Refining an antibody Fv against the hydrogenase maturation factor HypA

The binder covered a patch of HypA from Bacillota where helices meet neighbouring loops, a surface that mixes exposed hydrophobic side chains and accessible backbone with acidic and basic residues. Every structure and binding outcome described here was computed, and none was measured.

Target sequence: MHEIGVVRQVLKTVENFAEENGLEKIDTIVLEIGDLSLVIPKYVEDIYNVIIKGTPFEFTKLKIEVVEGQGICRDCKRAFPIVKNEGYCPRCGKRNADVISGRDFLVKEVIVP

Starting Fv: VH: EVQLVQSGAEVKKPGESLKISCKGSGYSFTSYLIGWVRQMPGKGLEWMGIIDPSKSETRYSPSFQGQVTISADKSISTAYLQWSSLKASDTAMYYCARMRGSGMSLYFDIWGQGTMVTVSS VL: DIQMTQSPSTLSASVGDRVTITCRASQSDDDSGAWYQQRPGKAPKLLIYKTSNLASGVPSRFSGSGSGTEFTLTISSLQPDDFATYYCQHRGFFSPDITFGQGTKVEIK

Backbone model:
Amino acid sequence: MHEIGVVRQVLKTVENFAEENGLEKIDTIVLEIGDLSLVIPKYVEDIYNVIIKGTPFEFTKLKIEVVEGQGICRDCKRAFPIVKNEGYCPRCGKRNADVISGRDFLVKEVIVP
Amino acid sequence: EVQLVQSGAEVKKPGESLKISCKGSGYSFTSYLIGWVRQMPGKGLEWMGIIDPSKSETRYSPSFQGQVTISADKSISTAYLQWSSLKASDTAMYYCARMRGSGMSLYFDIWGQGTMVTVSS
Amino acid sequence: DIQMTQSPSTLSASVGDRVTITCRASQSDDDSGAWYQQRPGKAPKLLIYKTSNLASGVPSRFSGSGSGTEFTLTISSLQPDDFATYYCQHRGFFSPDITFGQGTKVEIK
């Protein structure tokens, strides 16, 4: 399951942040997930809540923010939300766009106590 | 120096309630988790649960869920372990310990001296 | 559900001996192994954390090693103060429990 790898990478990022700043505890991790990433937020939450138990992150909250993936129409040169428009440019109606964002996930914010 | 000082030994009868304490000193009490560990006579160590004293958030070992209550009063740097109705099988030494993190590991770096609880008729 | 097995359960040794205690877990971990010493009538004391790191104030004759499901505590030259019971601690990657091994008692021969 790819979501296990997502959770491990998120925790490694936060672990490095905590080490660099001498922190024993983190309050909240804010994770951005693009809607074109194929990462399922529910699976990430479920795996996260299992993996953190018995670790320094025992009581660290995970907040997931889903962001709309953007495409740029090759014909109109205008950006639009891809999933909302089913890949069709809302200006010209063509399904001819390049994805410019929303394929990834990232740790947006680490909230300390 | 960093210390965890526990309340004194207890002799109780089955059915009685009990609350034992663990007072931290020499460090920022709310910056660390506190764990409770049981040791039955002649036996090994059993993790009971953990508490974050800053928000009184707890997690219990499945073996102890519903059997004890873990709590804390951060204003006096004290954690507690509590039974509503003691059983003879609760006779054991009980330790509190400060927990440290490194990477994904939690470990017990500072231990209280222990509280012996004896439950007998 | 993680199971921890220490080997041996009891060990008879003389001062100066090299002593090795093994802990085997039923599940692999990422780096969570720890070792504790408990002298008779005393609270446990942290010896090793994160598999191989010596806790503050622990003599250099103690060392830890291992990976995956197996890790060891070694005392390179046993001293009189080392006659005690030793516990490993482990956490499985998908197991929420903090688990102690059953203990190894090191006795004077």

Numbering runs sequentially along each chain. Antibody residues are marked heavy or light, and all others belong to HypA. At the start, heavy CDR-H1 and CDR-H2 lay over Glu24, Lys25, Glu58 and Phe59, CDR-H3 crossed the loop from Gly54 to Phe57, and light CDR-L3 reached Ile4, Arg8 and Ile51 on the helices. Each round was built on, and compared with, the best design so far, the incumbent.

Round 1 tried heavy L106F, which was predicted to weaken binding greatly. The CDR-H3 leucine had rested on Gly54, Thr55 and Pro56. Phenylalanine kept the latter two but left Gly54, and heavy Asp52 stopped packing against Lys25. A rigid ring probably fitted this loop less well, despite a new salt bridge from light Lys50 to Glu19.

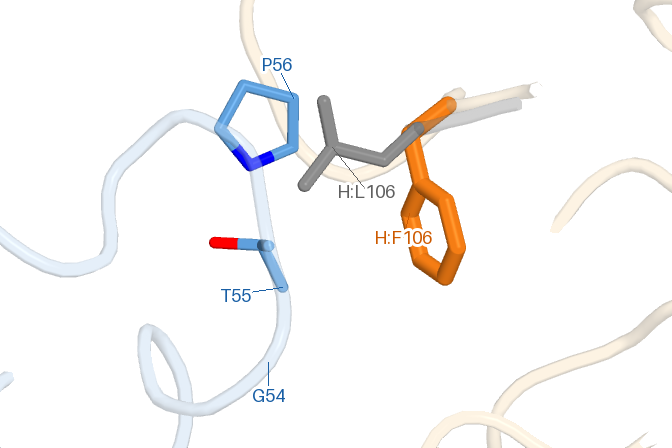
Heavy L106F near Gly54, Thr55 and Pro56, with the old binder laid onto the new pose; the old side chain is gray, the new one orange and target residues blue. In every panel, a dashed line is a polar contact in that particular model; only those that persist from model to model count as bonds in the text.

Round 2 tried heavy L33F and gave a better predicted binder. In CDR-H1, leucine had reached only Phe59, whereas phenylalanine also lay against Lys25, Pro56 and Glu58. The broader ring seems to have filled the space between the two target loops. This became the incumbent.

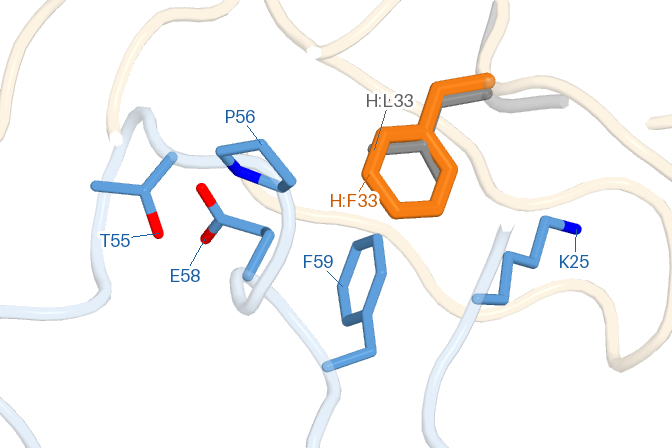
Heavy L33F with Lys25, Thr55, Pro56, Glu58 and Phe59.

In round 3, heavy S31D/heavy F33L/light D97A scored below the incumbent. Returning heavy 33 to leucine gave up the packing on Lys25, Pro56 and Glu58. Heavy 31 only grazed Glu24 and Lys25 in either form, and light 97 made no lasting contact, so the reversion was the likeliest cause.

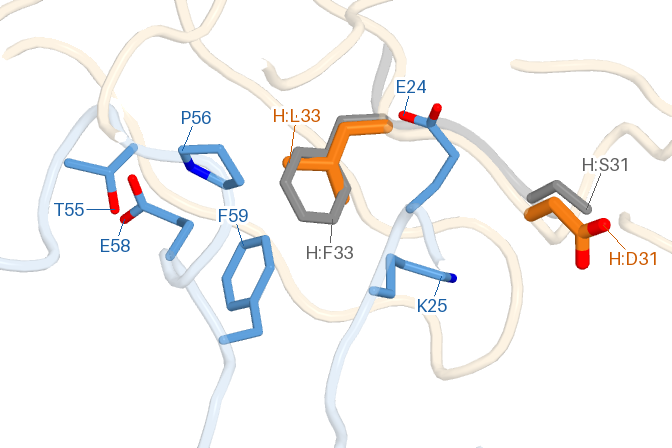
Heavy F33L and heavy S31D with Glu24, Lys25, Thr55, Pro56, Glu58 and Phe59.

Heavy G101R, in round 4, was disfavored by the calculation. In the incumbent this CDR-H3 glycine just brushed Pro56. Arginine packed on Glu24 and Pro56 and made a backbone hydrogen bond to Glu24, and heavy Arg59 gained Phe59, while heavy Phe33 lost Glu58. The contacts do not readily explain the decline.

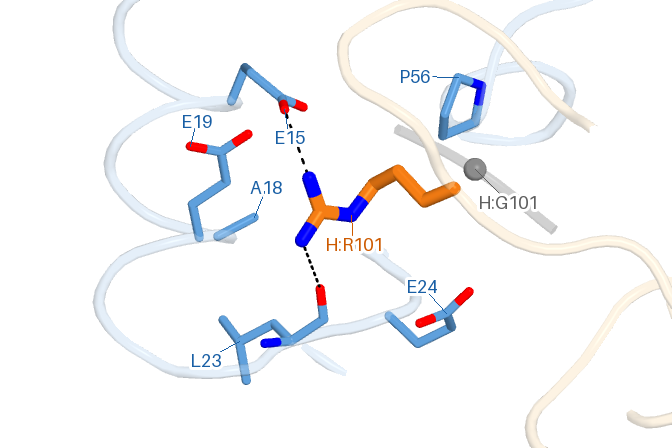
Heavy G101R with Glu15, Ala18, Glu19, Leu23, Glu24 and Pro56.

Round 5 combined heavy E57A/heavy S105M/light R91K and was predicted to strengthen binding. Heavy Ala57 kept the contact with Phe59 while removing a negative charge from a region close to Glu58. Heavy Met105, like the serine, scarcely met Pro56. Light Lys91 gave up the arginine's hydrogen bond to the Ile51 backbone, kept the one to the Lys53 backbone, and added packing on Lys53 to that on Gly54 and Thr55. Elsewhere, light Phe94 reached Ile51, and heavy Lys55 no longer sat near the like charge of Lys61. No single replacement could be credited, and all three were carried forward.

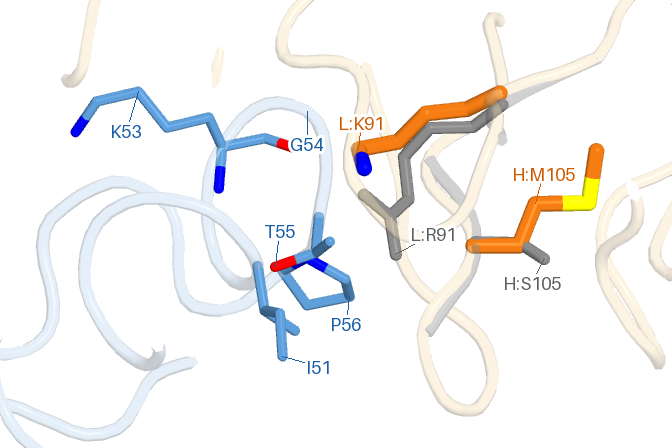
Light R91K and heavy S105M with Ile51, Lys53, Gly54, Thr55 and Pro56.

With light F93I in round 6, predicted binding was essentially unchanged. Isoleucine packed on Arg8 and Ile51 just as phenylalanine had, so this CDR-L3 site apparently did not need an aromatic ring. The incumbent was retained.

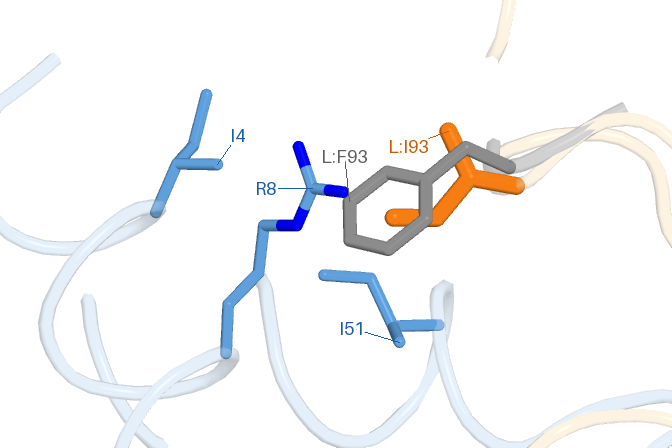
Light F93I with Ile4, Arg8 and Ile51.

Round 7 tested heavy D52V, a much poorer predicted binder. The CDR-H2 aspartate had packed on Lys25 and Phe59 and formed a salt bridge with the lysine. Valine kept only Phe59, and heavy Tyr32 came away from Glu24. Depriving Lys25 of its countercharge probably loosened the hold on that whole loop.

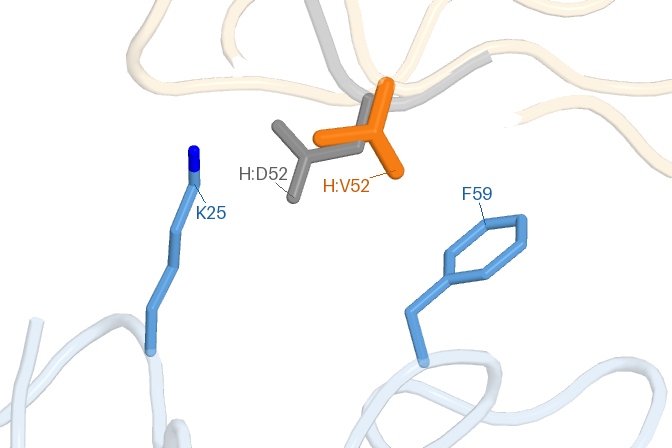
Heavy D52V with Lys25 and Phe59.

In round 8, heavy T30V/heavy D52P/light F94A scored far below the incumbent. No reliable binding arrangement emerged, so new contacts could not be read. Heavy Thr30 had made a backbone hydrogen bond to Lys25, heavy Asp52 had paired with the same lysine, and light Phe94 had covered Ile4, Val50 and Ile51. Given round 7, losing the aspartate was a plausible contributor, but the effects could not be separated.

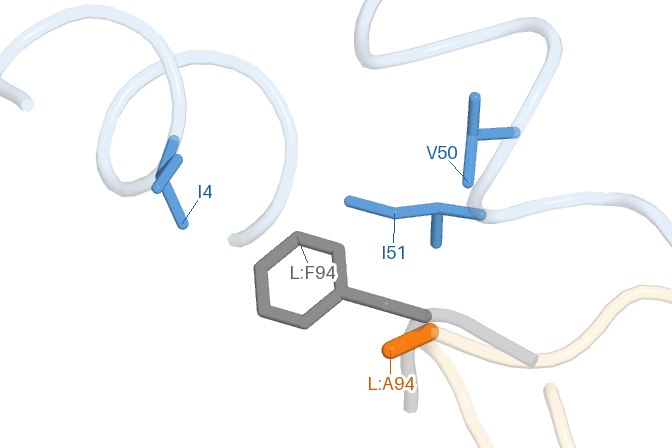
Light F94A with Ile4, Val50 and Ile51, the variant laid onto the earlier design's pose.

Round 9 tried heavy S31D alone, and the calculation was indifferent to it. Both side chains only skimmed Glu24 and Lys25, and the added carboxylate formed no salt bridge. It was not kept, and the result suggested that it had contributed little to the decline in round 3.

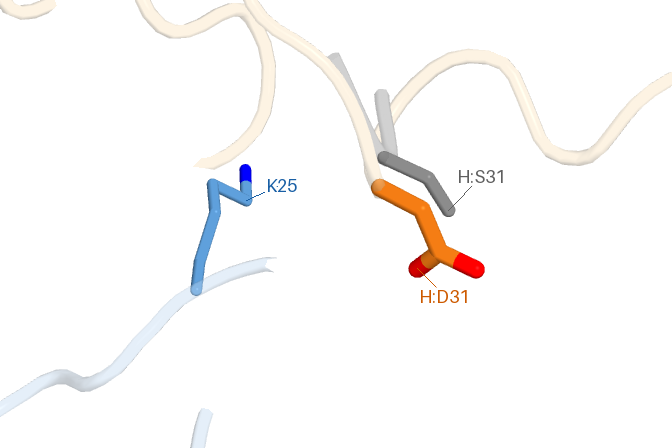
Heavy S31D beside Lys25.

Heavy K55L/heavy L106T/light S95N, in round 10, was strongly disfavored. Heavy Lys55 had made a salt bridge to Asp27 and a hydrogen bond to the Phe59 backbone, and leucine could supply neither. Heavy Thr106 exchanged the leucine's packing across Gly54, Thr55 and Pro56 for a hydrogen bond to the Gly54 backbone. Light 95 stayed marginal to Lys53. New contacts from heavy Met99 to Pro56 and light Lys50 to Glu19 evidently did not compensate, and either heavy-chain replacement could have been costly.

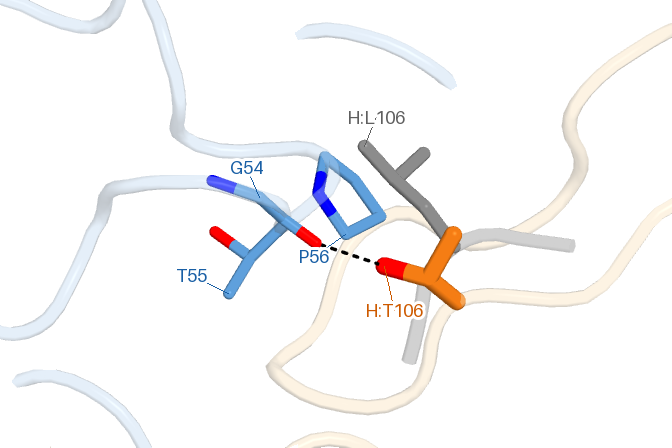
Heavy L106T with Gly54, Thr55 and Pro56.

Round 11 introduced heavy F33W, which was predicted to weaken binding. Tryptophan held Pro56, Glu58 and Phe59 but lost Lys25. Heavy Ser54 also lost its hydrogen bond to Lys25, and heavy Tyr32 left Glu24. The site seemed to have a preferred size, with leucine underfilling it and the indole bulky enough to disturb its neighbours.

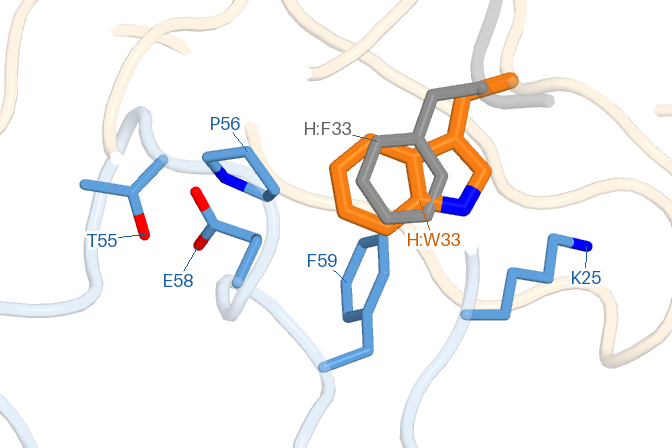
Heavy F33W with Lys25, Thr55, Pro56, Glu58 and Phe59.

In round 12, heavy T30K/heavy S54V/light F93S scored about level with the incumbent. Heavy Lys30 preserved the hydrogen bond to Lys25, reasonably enough for a bond made by the backbone. Heavy Val54 lost the serine's hydrogen bond to that lysine, light Ser93 only grazed Arg8, Val50 and Ile51, and heavy Phe33 slipped off Glu58. These contacts appeared dispensable, unless opposing effects cancelled. None of the replacements was adopted.

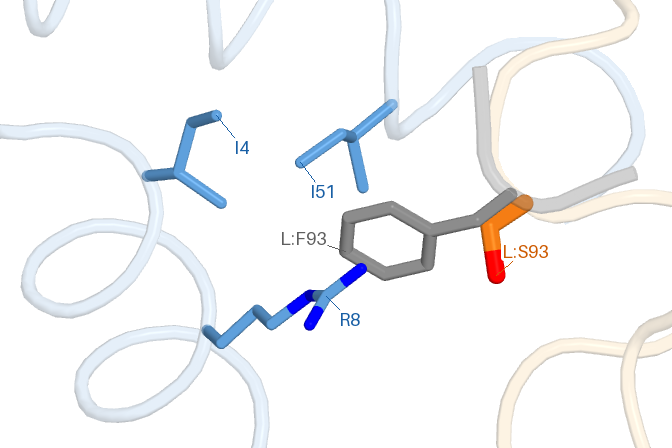
Light F93S with Ile4, Arg8 and Ile51.

Round 13 tested heavy I50P/heavy Y107L/light F93I, and the calculation favored it. Heavy Pro50 packed on both Glu58 and Phe59, where the incumbent's isoleucine met only Glu58. Heavy 107 had no persistent target contact before or after, and light Ile93 kept Arg8 and Ile51. Heavy Trp47, in the framework, now reached Gly54, and light Lys50 paired with Glu19, although that bridge had also appeared in disfavored designs. Since light F93I had been neutral alone, the heavy-chain pair probably mattered more, perhaps by letting the Fv sit closer. All three entered the incumbent.

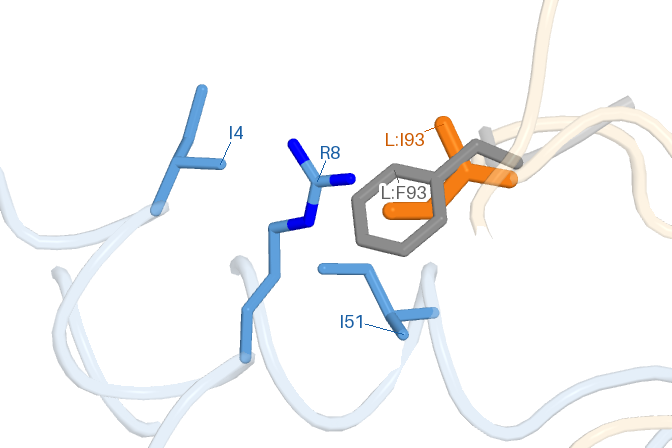
Light F93I with Ile4, Arg8 and Ile51.

For heavy S31D/heavy T58A/heavy G101R, in round 14, predicted binding hardly moved. Heavy 31 and heavy 58 remained peripheral. Heavy Arg101 kept the glycine's backbone bond to Glu24 and added salt bridges to Glu15 and Glu19, packing on Ala18 and Pro56, and a hydrogen bond to the Leu23 backbone. Light Lys91 also gained Thr55. Against this, heavy Arg100 lost its salt bridge to Glu24, heavy Trp47 left Gly54, and light Phe94 left Val50. As in round 4, the arginine's contacts came with losses elsewhere, and the incumbent stood.

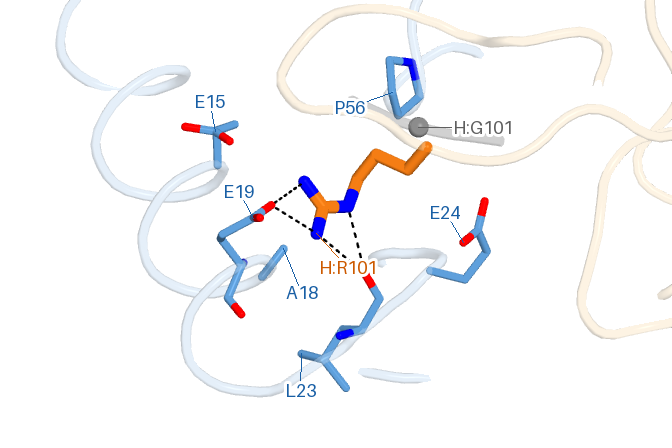
Heavy G101R with Glu15, Ala18, Glu19, Leu23, Glu24 and Pro56.

Round 15, heavy R100E/heavy L106G/light I98V, produced a far poorer predicted binder. The Fv adopted a different pose, in which heavy Glu100 packed on Glu86 and paired with Arg95 instead of bridging to Glu24 as the arginine had. Heavy Gly106 and light Val98 made no stable contact, whereas their predecessors had both covered Gly54. Reversing a charge while stripping away this packing probably left too little to hold the original site.

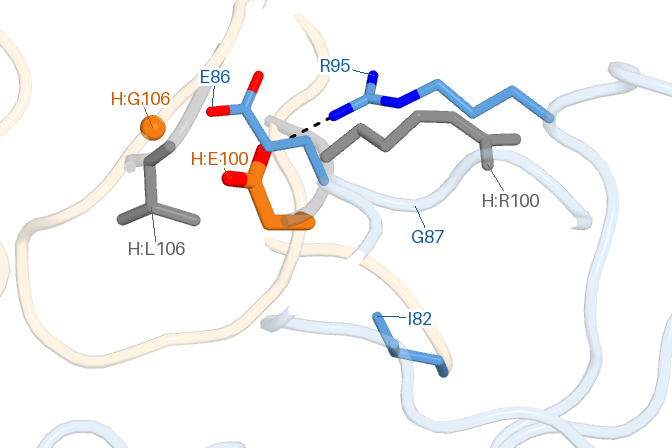
Heavy R100E and heavy L106G with Ile82, Glu86, Gly87 and Arg95, the old binder laid onto the new pose.

Round 16 placed heavy S31D on the current incumbent, with no appreciable change in predicted binding. Aspartate, like serine, stayed at the fringe of Glu24 and Lys25, so proximity to the lysine again yielded no ion pair. Serine was retained.

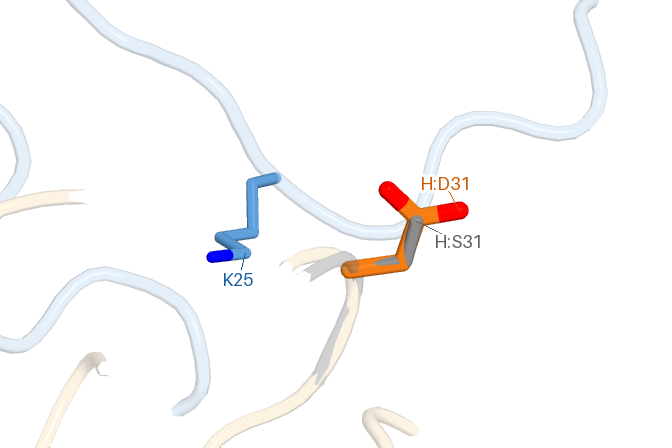
Heavy S31D beside Lys25.

In round 17, heavy P50Y/light K91D/light I98S was predicted to weaken binding severely. Heavy Tyr50 kept the packing on Glu58 and Phe59 and added hydrogen bonds to Glu58 and the Gly54 backbone. However, light Asp91 lost the lysine's hold on the Lys53 backbone and Gly54, and light Ser98 also left Gly54. Heavy Trp47, light Ile93 and light Phe94 came off Gly54, Arg8 and Ile4, respectively. CDR-L3 had loosened, perhaps because aspartate cannot donate a hydrogen bond to a backbone carbonyl, although crowding by the tyrosine could have contributed.

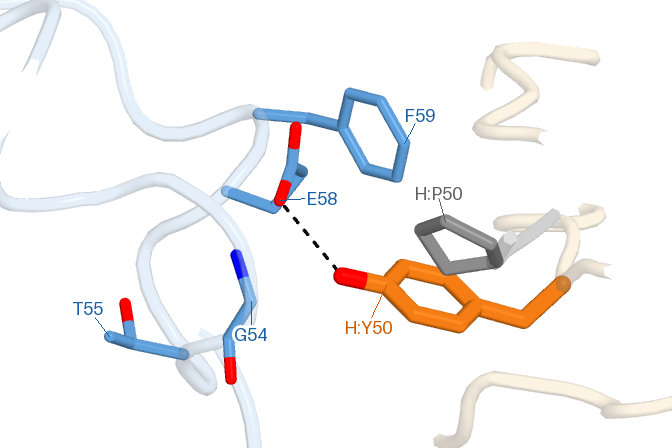
Heavy P50Y with Gly54, Thr55, Glu58 and Phe59.

The best design overall was that of round 13, carrying heavy L33F/I50P/E57A/S105M/Y107L and light R91K/F93I. It was a far better predicted binder than the starting Fv, with a confidently modelled interface.

Final Fv: VH: EVQLVQSGAEVKKPGESLKISCKGSGYSFTSYFIGWVRQMPGKGLEWMGPIDPSKSATRYSPSFQGQVTISADKSISTAYLQWSSLKASDTAMYYCARMRGSGMMLLFDIWGQGTMVTVSS VL: DIQMTQSPSTLSASVGDRVTITCRASQSDDDSGAWYQQRPGKAPKLLIYKTSNLASGVPSRFSGSGSGTEFTLTISSLQPDDFATYYCQHKGIFSPDITFGQGTKVEIK

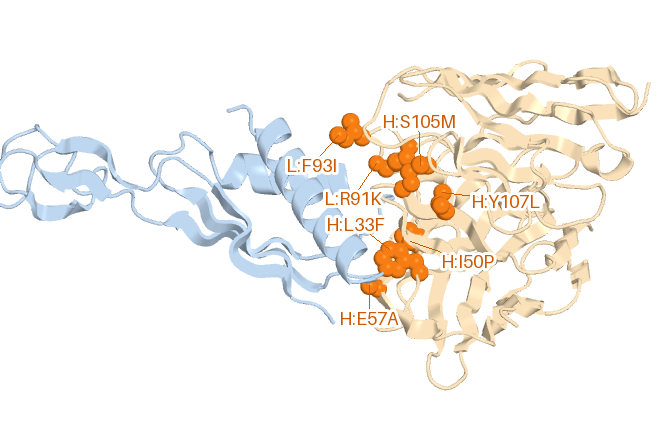
The whole final complex, with HypA pale blue, the Fv pale orange and side chains that differ from the start as orange spheres.

The predictions favor a binder that grips both target loops. The clearest preferences are phenylalanine at heavy 33, lying against Lys25, Pro56, Glu58 and Phe59; aspartate at heavy 52 to pair with Lys25; and leucine at heavy 106 over Gly54 to Pro56. Less directly, they favor basic side chains at heavy 55 for Asp27, heavy 100 for Glu24 and light 91 for the Lys53 backbone, together with compact residues at heavy 50 and 57 and hydrophobic ones at light 94 and 98. These were changed only in combinations. Heavy Arg59 paired with Glu58, and heavy Met104 packed on Leu11, Thr55 and Phe57, but neither was varied.

Heavy 31 and light 93 appear tolerant, and arginine at heavy 101 offers no predicted advantage. The calculations argue against leucine or tryptophan at heavy 33, a bulky ring or a small side chain at heavy 106, removing the established charge pairs, and adding contacts at one spot at the expense of those around it.